Target, the type IV secretion protein Rhs from Enterobacterales: MQEGTLRLLTSGELRLARELFHDAINYAKVWIHCDSYLPFGLQQPQRVMAPNGEIYFRSYNYCADFSLADIVRQHLFMHEMTHVWQFQKSYNVRLHGLFFL

Starting binder, a nanobody (VHH): EVQLVESGGGVVQPGRSLRLSCAASGFTSSLSFMSWVRQAPGKGLEWIGDIDPGGDTDYNPSLKSLVTISRDDSTNTLYLQMNSLRAEDTAIYYCAKDSGTPRRAKWLWGKGTLVTVSS

Modelled complex:
């Protein structure tokens, strides 16, 4: 897969993620990149990153549909979805000021 | 205006430690994904490590035992602690932040600070 692609979650990926996160994630905001998040391609090939609520795979780990991939890549996908969840949770806290009453 | 200014570079002896600073202005560093990158003379860029808004750090495996990234929210400053410096650590050190949209990262760089490890 040539890098530079961008997509939303597949229906299979949505089913996997909903098993753990249910409606705690706004899935319509979750984009999957096959690209380096770091500039100049500095994201190392095996590294997966989700620093801004979207997931960046390099071509080494990228799958068109992780729900159809092996258990190792499914685990990798679900691990990064945890970072997406943490990002969205942190954003909601900042937006609503829940901890600054 | 969003700015990043690195400081703390200079000439140090091998085996010593040095802490670099990246003063951030125009944004809150604790809400940003920030990174340290270096370039040795005649070499390409090398990623050192990064820190996310939650304070989680990740490091280049080849440097992990020698560097620590931290952030001081009260001064809006990112730090790079480097230990056991060697001649090969001579480089210009840059800090960077993502200032783009969620779907398209856009990196802002500092001007860099030079570290020379020499006896």
């Amino acid at each position: 897969m040539q890098e530079g692609t961008l997509r939303l979650l597949t229906s299979g990926e949505l089913r996997l993620a909903r098993e753990l996160f249910h409606d705690a994630i706004n899935y319509a905001k979750v984009w999957i990149h096959c690209d380096s998040y770091l500039p100049f391609g500095l994201q190392q090939p095996q590294r997966v990153m989700a620093p801004n609520g979207e997931i960046y795979f390099r071509s080494y780990n990228y799958c068109a549909d992780f729900s159809l991939a092996d258990i190792v890549r499914q685990h990798l996908f679900m691990h990064e979805m945890t970072h997406v969840w943490q990002f969205q949770k942190s954003y909601n806290v900042r937006l609503h000021g829940l901890f600054f009453l | 205006e969003v700015q990043l200014v690195e400081s703390g570079g200079g000439v140090v002896q091998p085996g010593r430690s040095l802490r670099l600073s990246c003063a951030a202005s125009g944004f809150t560093s604790s809400l940003s994904f920030m990174s340290w990158v270096r370039q040795a003379p005649g070499k390409g860029l090398e990623w050192i490590g990064d820190i996310d808004p939650g304070g989680d750090t990740d490091y280049n495996p080849s440097l992990k035992s020698l560097v620590t990234i931290s952030r001081d929210d009260s001064t809006n400053t990112l730090y790079l602690q480097m230990n056991s410096l060697r001649a090969e650590d001579t480089a210009i050190y840059y800090c960077a932040k993502d200032s783009g949209t969620p779907r398209r990262a856009k990196w802002l760089w500092g001007k860099g600070t030079l570290v020379t490890v020499s006896s």

The site consists mostly of target loops, with strand residues such as L6, W31 and Y56 alongside. In the starting complex, a hydrophobic stretch of the target (Y37, L38, P39, F40 and L42) meets binder framework residues V37, L45, W47 and W109, together with F33 of CDR1 and W107 of CDR3. Target R47 forms salt bridges with binder D50 and D58 in CDR2, while target N52, E54 and Y56 meet binder P102 in CDR3.

All structures and outcomes described here come from computation, not from experiment. Residues are numbered sequentially along each chain, not by an antibody convention.

## Round 1: A105E

The CDR3 mutation A105E leaves predicted affinity about the same, and the starting design is retained. Binder A105 rests against target Y37, whereas the glutamate finds no lasting partner on the target. In this setting, the small alanine contact appears to be worth little.

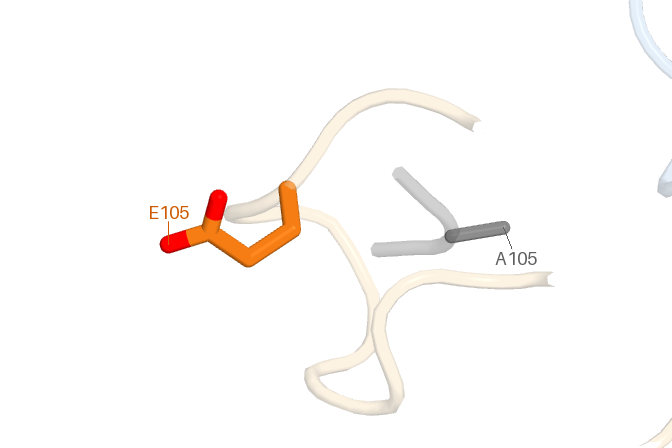
A105E, with the old binder superposed on the new pose and the old side chain in gray and the new in orange; target residues, blue in close-ups, are too distant to be drawn. These views use one predicted model apiece and draw its polar contacts as dashes; the text counts only contacts that most of the models share.

## Round 2: R104Y

With R104Y, also in CDR3, the design ranks about level with the start, so the mutation is not kept. Neither arginine nor tyrosine engages the target steadily, which may be why exchanging a positive charge for an aromatic ring matters so little.

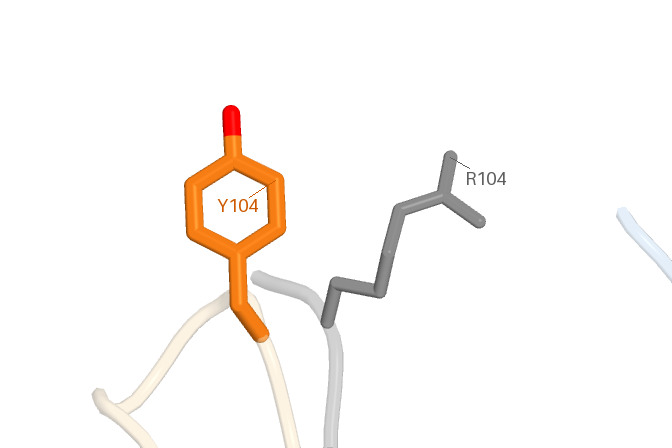
R104Y, with no target residue near enough to be shown.

## Round 3: D98P

D98P in CDR3 is predicted to stabilize the complex and gives the best design so far. Binder D98 lies against target Y37 and hydrogen-bonds to it, while the proline only grazes that residue. Elsewhere, binder F33 gains contact with target L38 and binder N60 forms a hydrogen bond to target Q44, although binder W107 loses its hydrogen bond to the target Y37 backbone.

Since direct contact at the mutated position decreases, the benefit is probably indirect. Proline restricts the backbone and removes a charge beside a hydrophobic patch, and either change could help the binder settle onto the site.

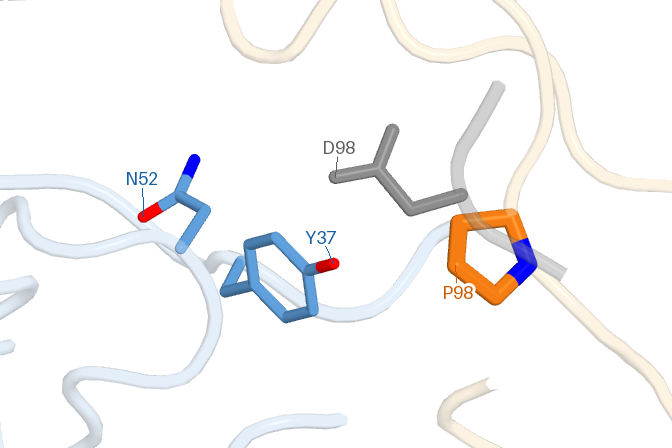
D98P beside target Y37 and N52.

## Round 4: R103P

Predicted binding is weaker with R103P in CDR3, and the arginine stays. In the best design so far, binder R103 leans on target W31 and forms a salt bridge with target E54. Proline trades these for contact with target L6 and a backbone hydrogen bond to target Y56. The exchange apparently does not make up for a long, positive side chain that reaches both an aromatic ring and a carboxylate.

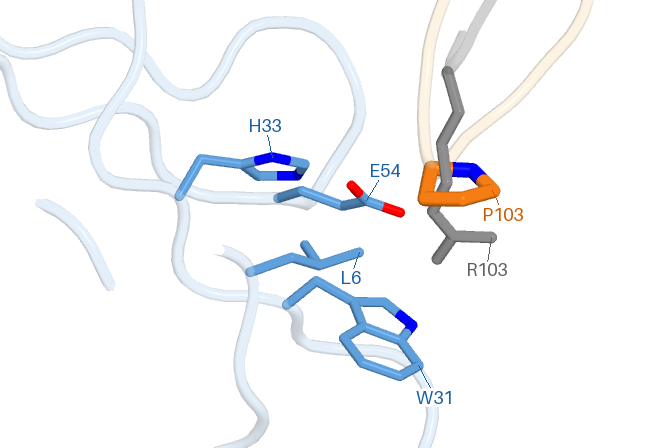
R103P with target L6, W31, H33 and E54.

## Round 5: L31N

L31N in CDR1 makes no appreciable difference to predicted affinity and is not carried forward. Although binder L31 touches target R94 in the starting complex, it has no persistent target contact in the D98P design, and neither does asparagine. The position seems to accept a hydrophobic or a polar side chain.

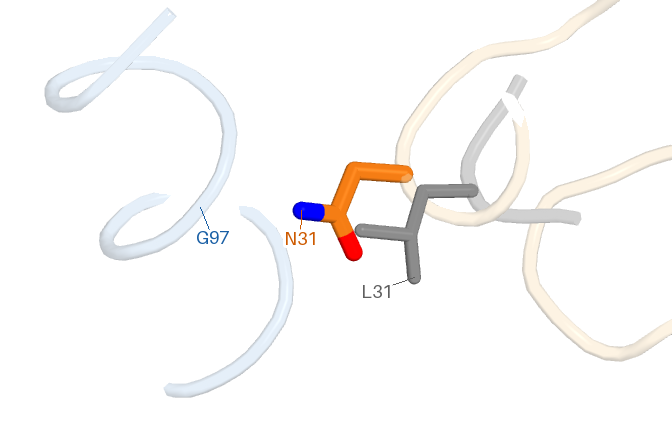
L31N near target G97.

## Round 6: P98I

The CDR3 mutation P98I ranks far worse, so proline is kept. Binder P98 makes only glancing contact with target Y37, and the isoleucine variant cannot be placed reliably on the target, so contacts do not explain the loss. A bulky, β-branched residue may fail to support the loop shape that proline allows.

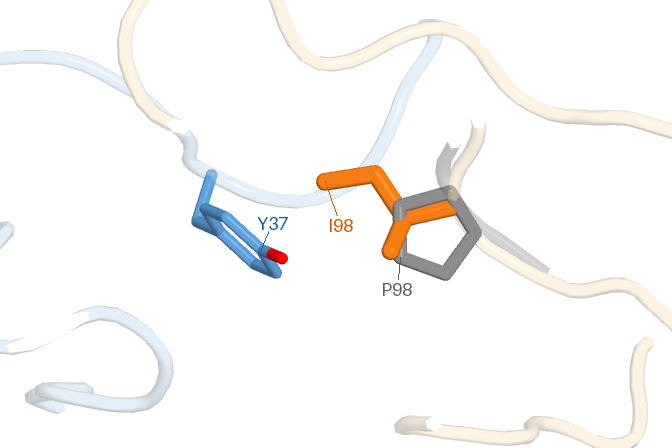
P98I and target Y37, with the variant superposed on the earlier design's pose.

## Round 7: W107L

Predicted affinity is far lower after W107L in CDR3, and the mutation is discarded. Binder W107 spreads across target Y37, L38 and P39, whereas the leucine variant has no dependable modelled arrangement. Leucine is hydrophobic but lacks the broad, flat indole, which suggests that hydrophobicity alone is insufficient here.

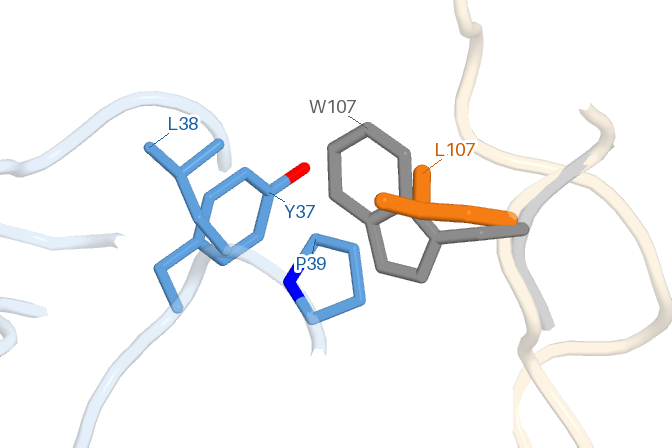
W107L with target Y37, L38 and P39, the variant overlaid on the earlier design's pose.

## Round 8: R103G

R103G is predicted to destabilize the complex and is not adopted. The binder arginine's contact with target W31 and its salt bridge to target E54 give way to faint contacts with target H33, E54 and Y56. Neighbouring binder P102 also loses its packing against target N52. Flexible glycine and rigid proline both fall short at position 103, pointing to the missing arginine side chain as the likely common cause.

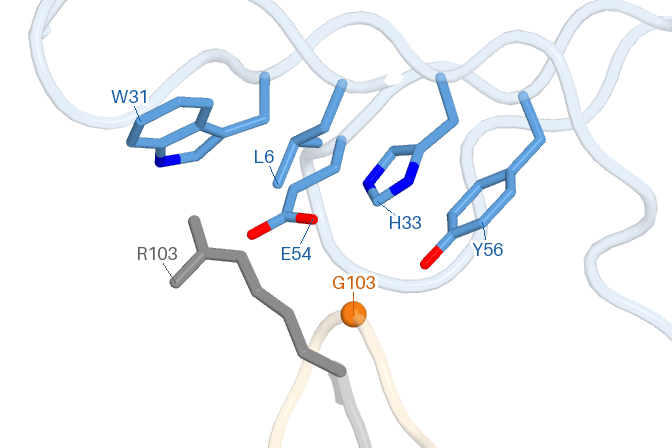
R103G among target L6, W31, H33, E54 and Y56.

## Round 9: L31N and D52M

Together, L31N in CDR1 and D52M in CDR2 give stronger predicted binding, and both enter the best design so far. Neither of the replaced residues holds a steady contact with the target. Afterwards, binder N31 just brushes target R94, and binder M52 lies against target P51.

A flexible, nonpolar methionine suits the hydrocarbon ring of proline better than a charged aspartate does. Because L31N alone is neutral on the same background in round 5, D52M probably supplies the gain, though a joint effect is not excluded.

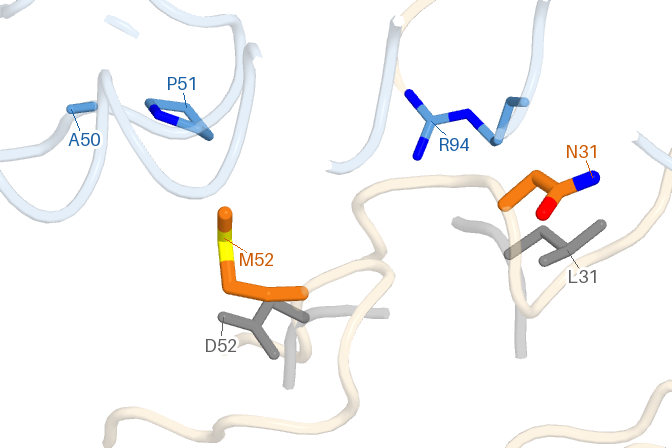
D52M and L31N with target A50, P51 and R94.

## Round 10: M52Y

The design ranks worse with M52Y in CDR2, and methionine remains. Both side chains contact target P51, so the contacts alone do not account for the difference. Methionine may simply adapt to this surface more easily than a rigid ring carrying a hydroxyl group.

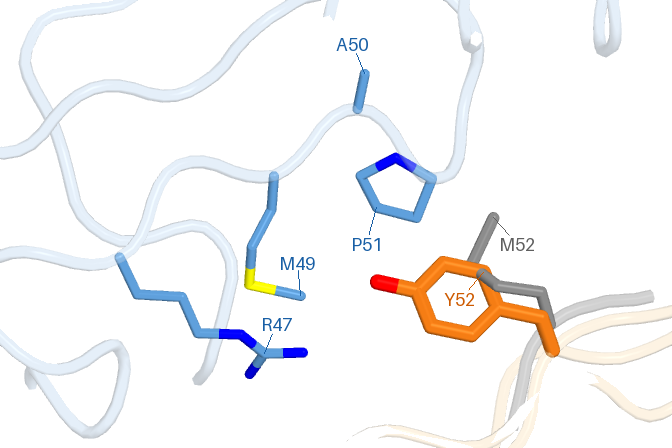
M52Y with target R47, M49, A50 and P51.

## Round 11: W107M

W107M makes predicted binding much weaker and is set aside. Binder tryptophan covers target Y37, L38 and P39, but with methionine the position of the binder is too uncertain to assign contacts. As with leucine, a smaller nonpolar side chain seems unable to stand in for the indole, even when it is flexible.

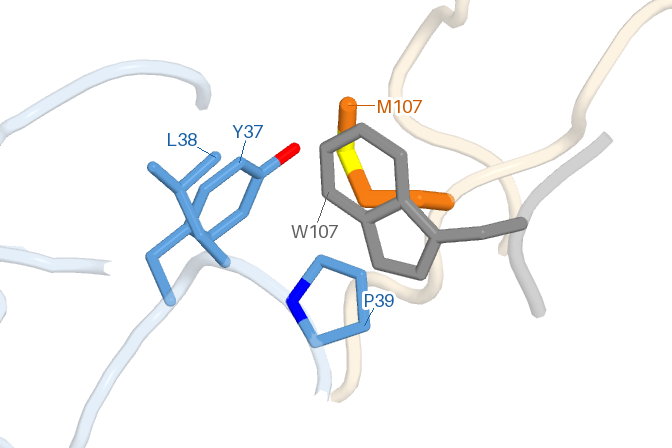
W107M beside target Y37, L38 and P39.

## Round 12: N31L and D50Q

Combining N31L in CDR1 with D50Q in CDR2 gives far lower predicted affinity, and neither mutation is kept. Beforehand, binder N31 lightly touches target R94 and binder D50 forms a salt bridge with target R47. The variant yields no trustworthy model of the complex.

The mutations are not separated here, but leucine and asparagine are about equivalent at position 31 in round 5. That makes D50Q the likelier cause, since glutamine can hydrogen-bond but has no negative charge to pair with arginine.

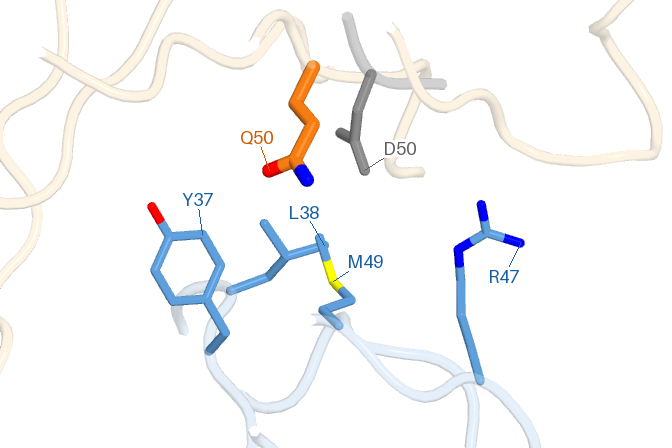
D50Q with target Y37, L38, R47 and M49.

## Round 13: W107F

W107F is predicted to destabilize the complex greatly, so tryptophan is retained. Binder F107 contacts the same target residues as tryptophan, namely Y37, L38 and P39, and the identity of the partners therefore does not explain the drop. Taken with the leucine and methionine results, it suggests that the size and shape of the indole matter beyond aromatic character.

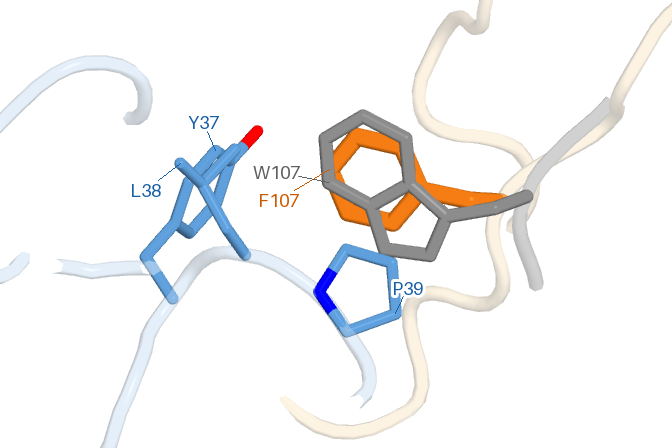
W107F against target Y37, L38 and P39.

## Round 14: A105E

Made on the current background, A105E gives higher predicted affinity and joins the best design so far. Binder A105 has no stable target contact at this stage, whereas glutamate lies against target Y37 and N52 and hydrogen-bonds to both. Binder P98 also gains packing with target Y37, and binder P102 with target E54.

A carboxylate is a good acceptor for a tyrosine hydroxyl or an asparagine amide. The same mutation is neutral in round 1, so the intervening changes, perhaps D98P in the same loop, appear to bring these partners within reach. A mutation that does nothing in one background can be worth testing again in another.

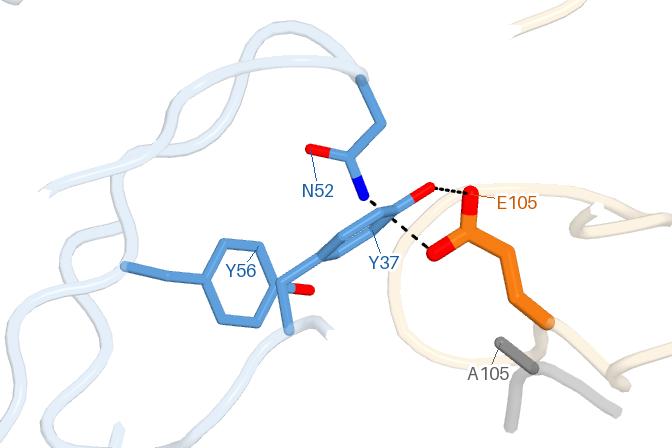
A105E with target Y37, N52 and Y56.

## Round 15: R103M and W107I

The CDR3 pair R103M and W107I ranks far worse and is dropped. In the best design so far, binder R103 contacts target L6, W31, H33 and E54, with a salt bridge to the last, while binder W107 covers target Y37, L38 and P39. No reliable placement emerges for the variant. Both positions are sensitive to other single substitutions, so the loss cannot be assigned to either mutation alone.

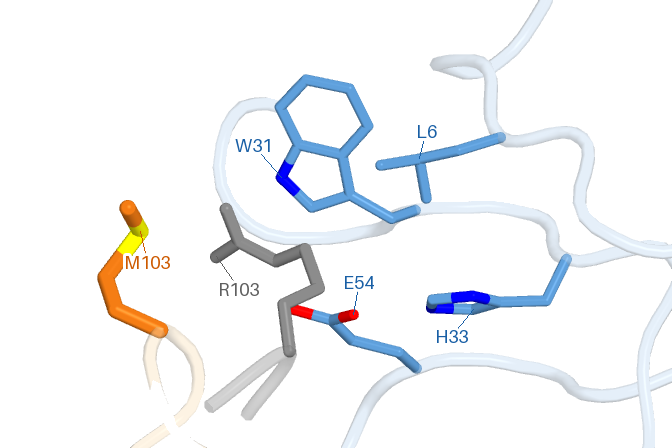
R103M with target L6, W31, H33 and E54, the variant superposed on the earlier design's pose.

## Round 16: M52S and P102N

Predicted binding is much weaker when M52S in CDR2 accompanies P102N in CDR3, and neither is carried forward. Binder M52 rests on target P51 and binder P102 on target N52 and E54, but their replacements keep no steady hold on the target. In addition, binder P98 and E105 lose their packing with target Y37, and E105 loses its hydrogen bond to target N52.

Serine is probably too short and polar to replace methionine, and removing proline may loosen CDR3. The share of each mutation in the outcome is unknown.

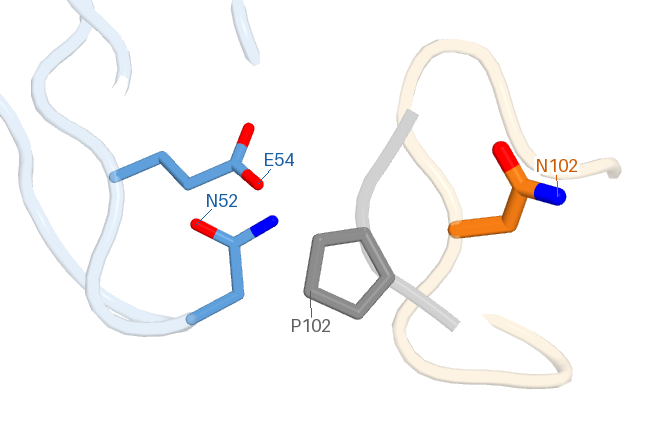
P102N beside target N52 and E54.

## Round 17: D50I

D50I in CDR2 lowers predicted affinity sharply, and aspartate stays. The mutation removes a binder carboxylate that pairs with target R47, and the resulting complex cannot be modelled with confidence. This single change supports the reading of round 12: position 50 appears to need its negative charge, even with binder D58 still present.

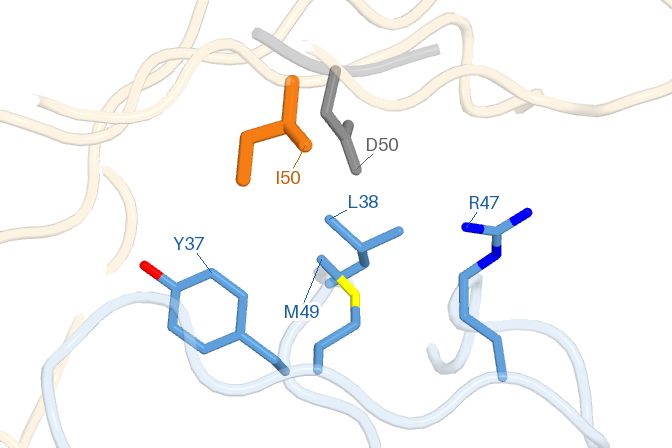
D50I with target Y37, L38, R47 and M49.

## Round 18: E105Y

With E105Y in CDR3, the design ranks worse, and glutamate is kept. Binder E105 touches and hydrogen-bonds to target Y37 and N52. Tyrosine stays against target Y37 but leaves N52, bonding instead to the Y37 backbone and to target Y56.

The rest of the loop adjusts as well. Binder P102 gains a backbone hydrogen bond to target N52, and binder W107 regains its bond to the target Y37 backbone. However, binder P98, P102 and R103 lose packing with target Y37, E54 and L6, respectively. The bulky ring may disturb the fit of CDR3 by more than the new hydrogen bonds repay.

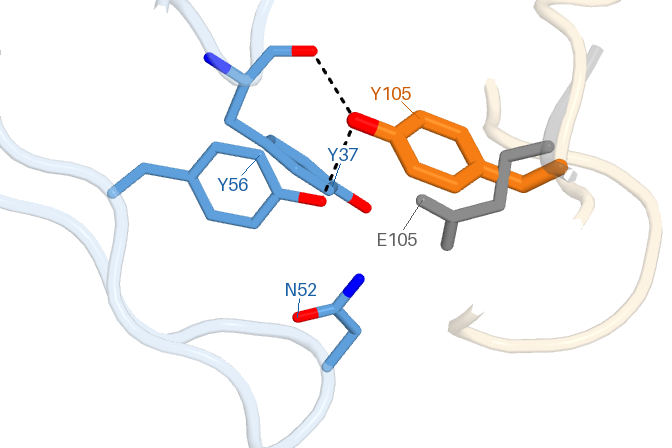
E105Y with target Y37, N52 and Y56.

## The final design and what the predictions favor

The best design overall is that of round 14: EVQLVESGGGVVQPGRSLRLSCAASGFTSSNSFMSWVRQAPGKGLEWIGDIMPGGDTDYNPSLKSLVTISRDDSTNTLYLQMNSLRAEDTAIYYCAKPSGTPRREKWLWGKGTLVTVSS

It carries L31N, D52M, D98P and A105E, ranks far better than the starting design, and has a confidently predicted interface.

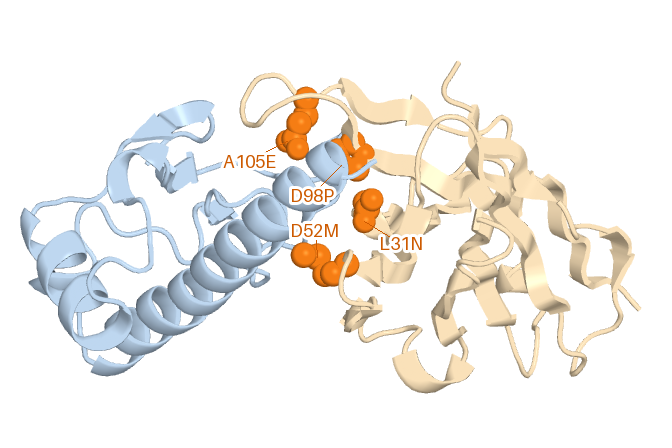
The whole final complex, with the target in pale blue, the binder in pale orange and the side chains that differ from the start as orange spheres.

The predictions favor a binder that covers the target's hydrophobic loop with large nonpolar side chains. Tryptophan at binder position 107, over target Y37, L38 and P39, is the clearest preference. Binder F33, V37, L45, W47 and W109 complete this surface in the model, although none is tested by mutation. A flexible methionine at binder position 52 extends the nonpolar contact to target P51.

Around that surface, the predictions favor matched charges and hydrogen bonds: aspartate at binder position 50 for target R47, arginine at 103 for target E54 and the nearby W31, and glutamate at 105 for target Y37 and N52. Proline is favored at binder position 98, probably for loop shape, and possibly at 102, where the evidence comes only from a paired mutation. Binder positions 31 and 104 tolerate the substitutions tried.

The changes to avoid, by these predictions, are smaller side chains at binder position 107 (even phenylalanine), removal of the charge at 50 or 103, isoleucine at 98, and tyrosine at 52 or 105.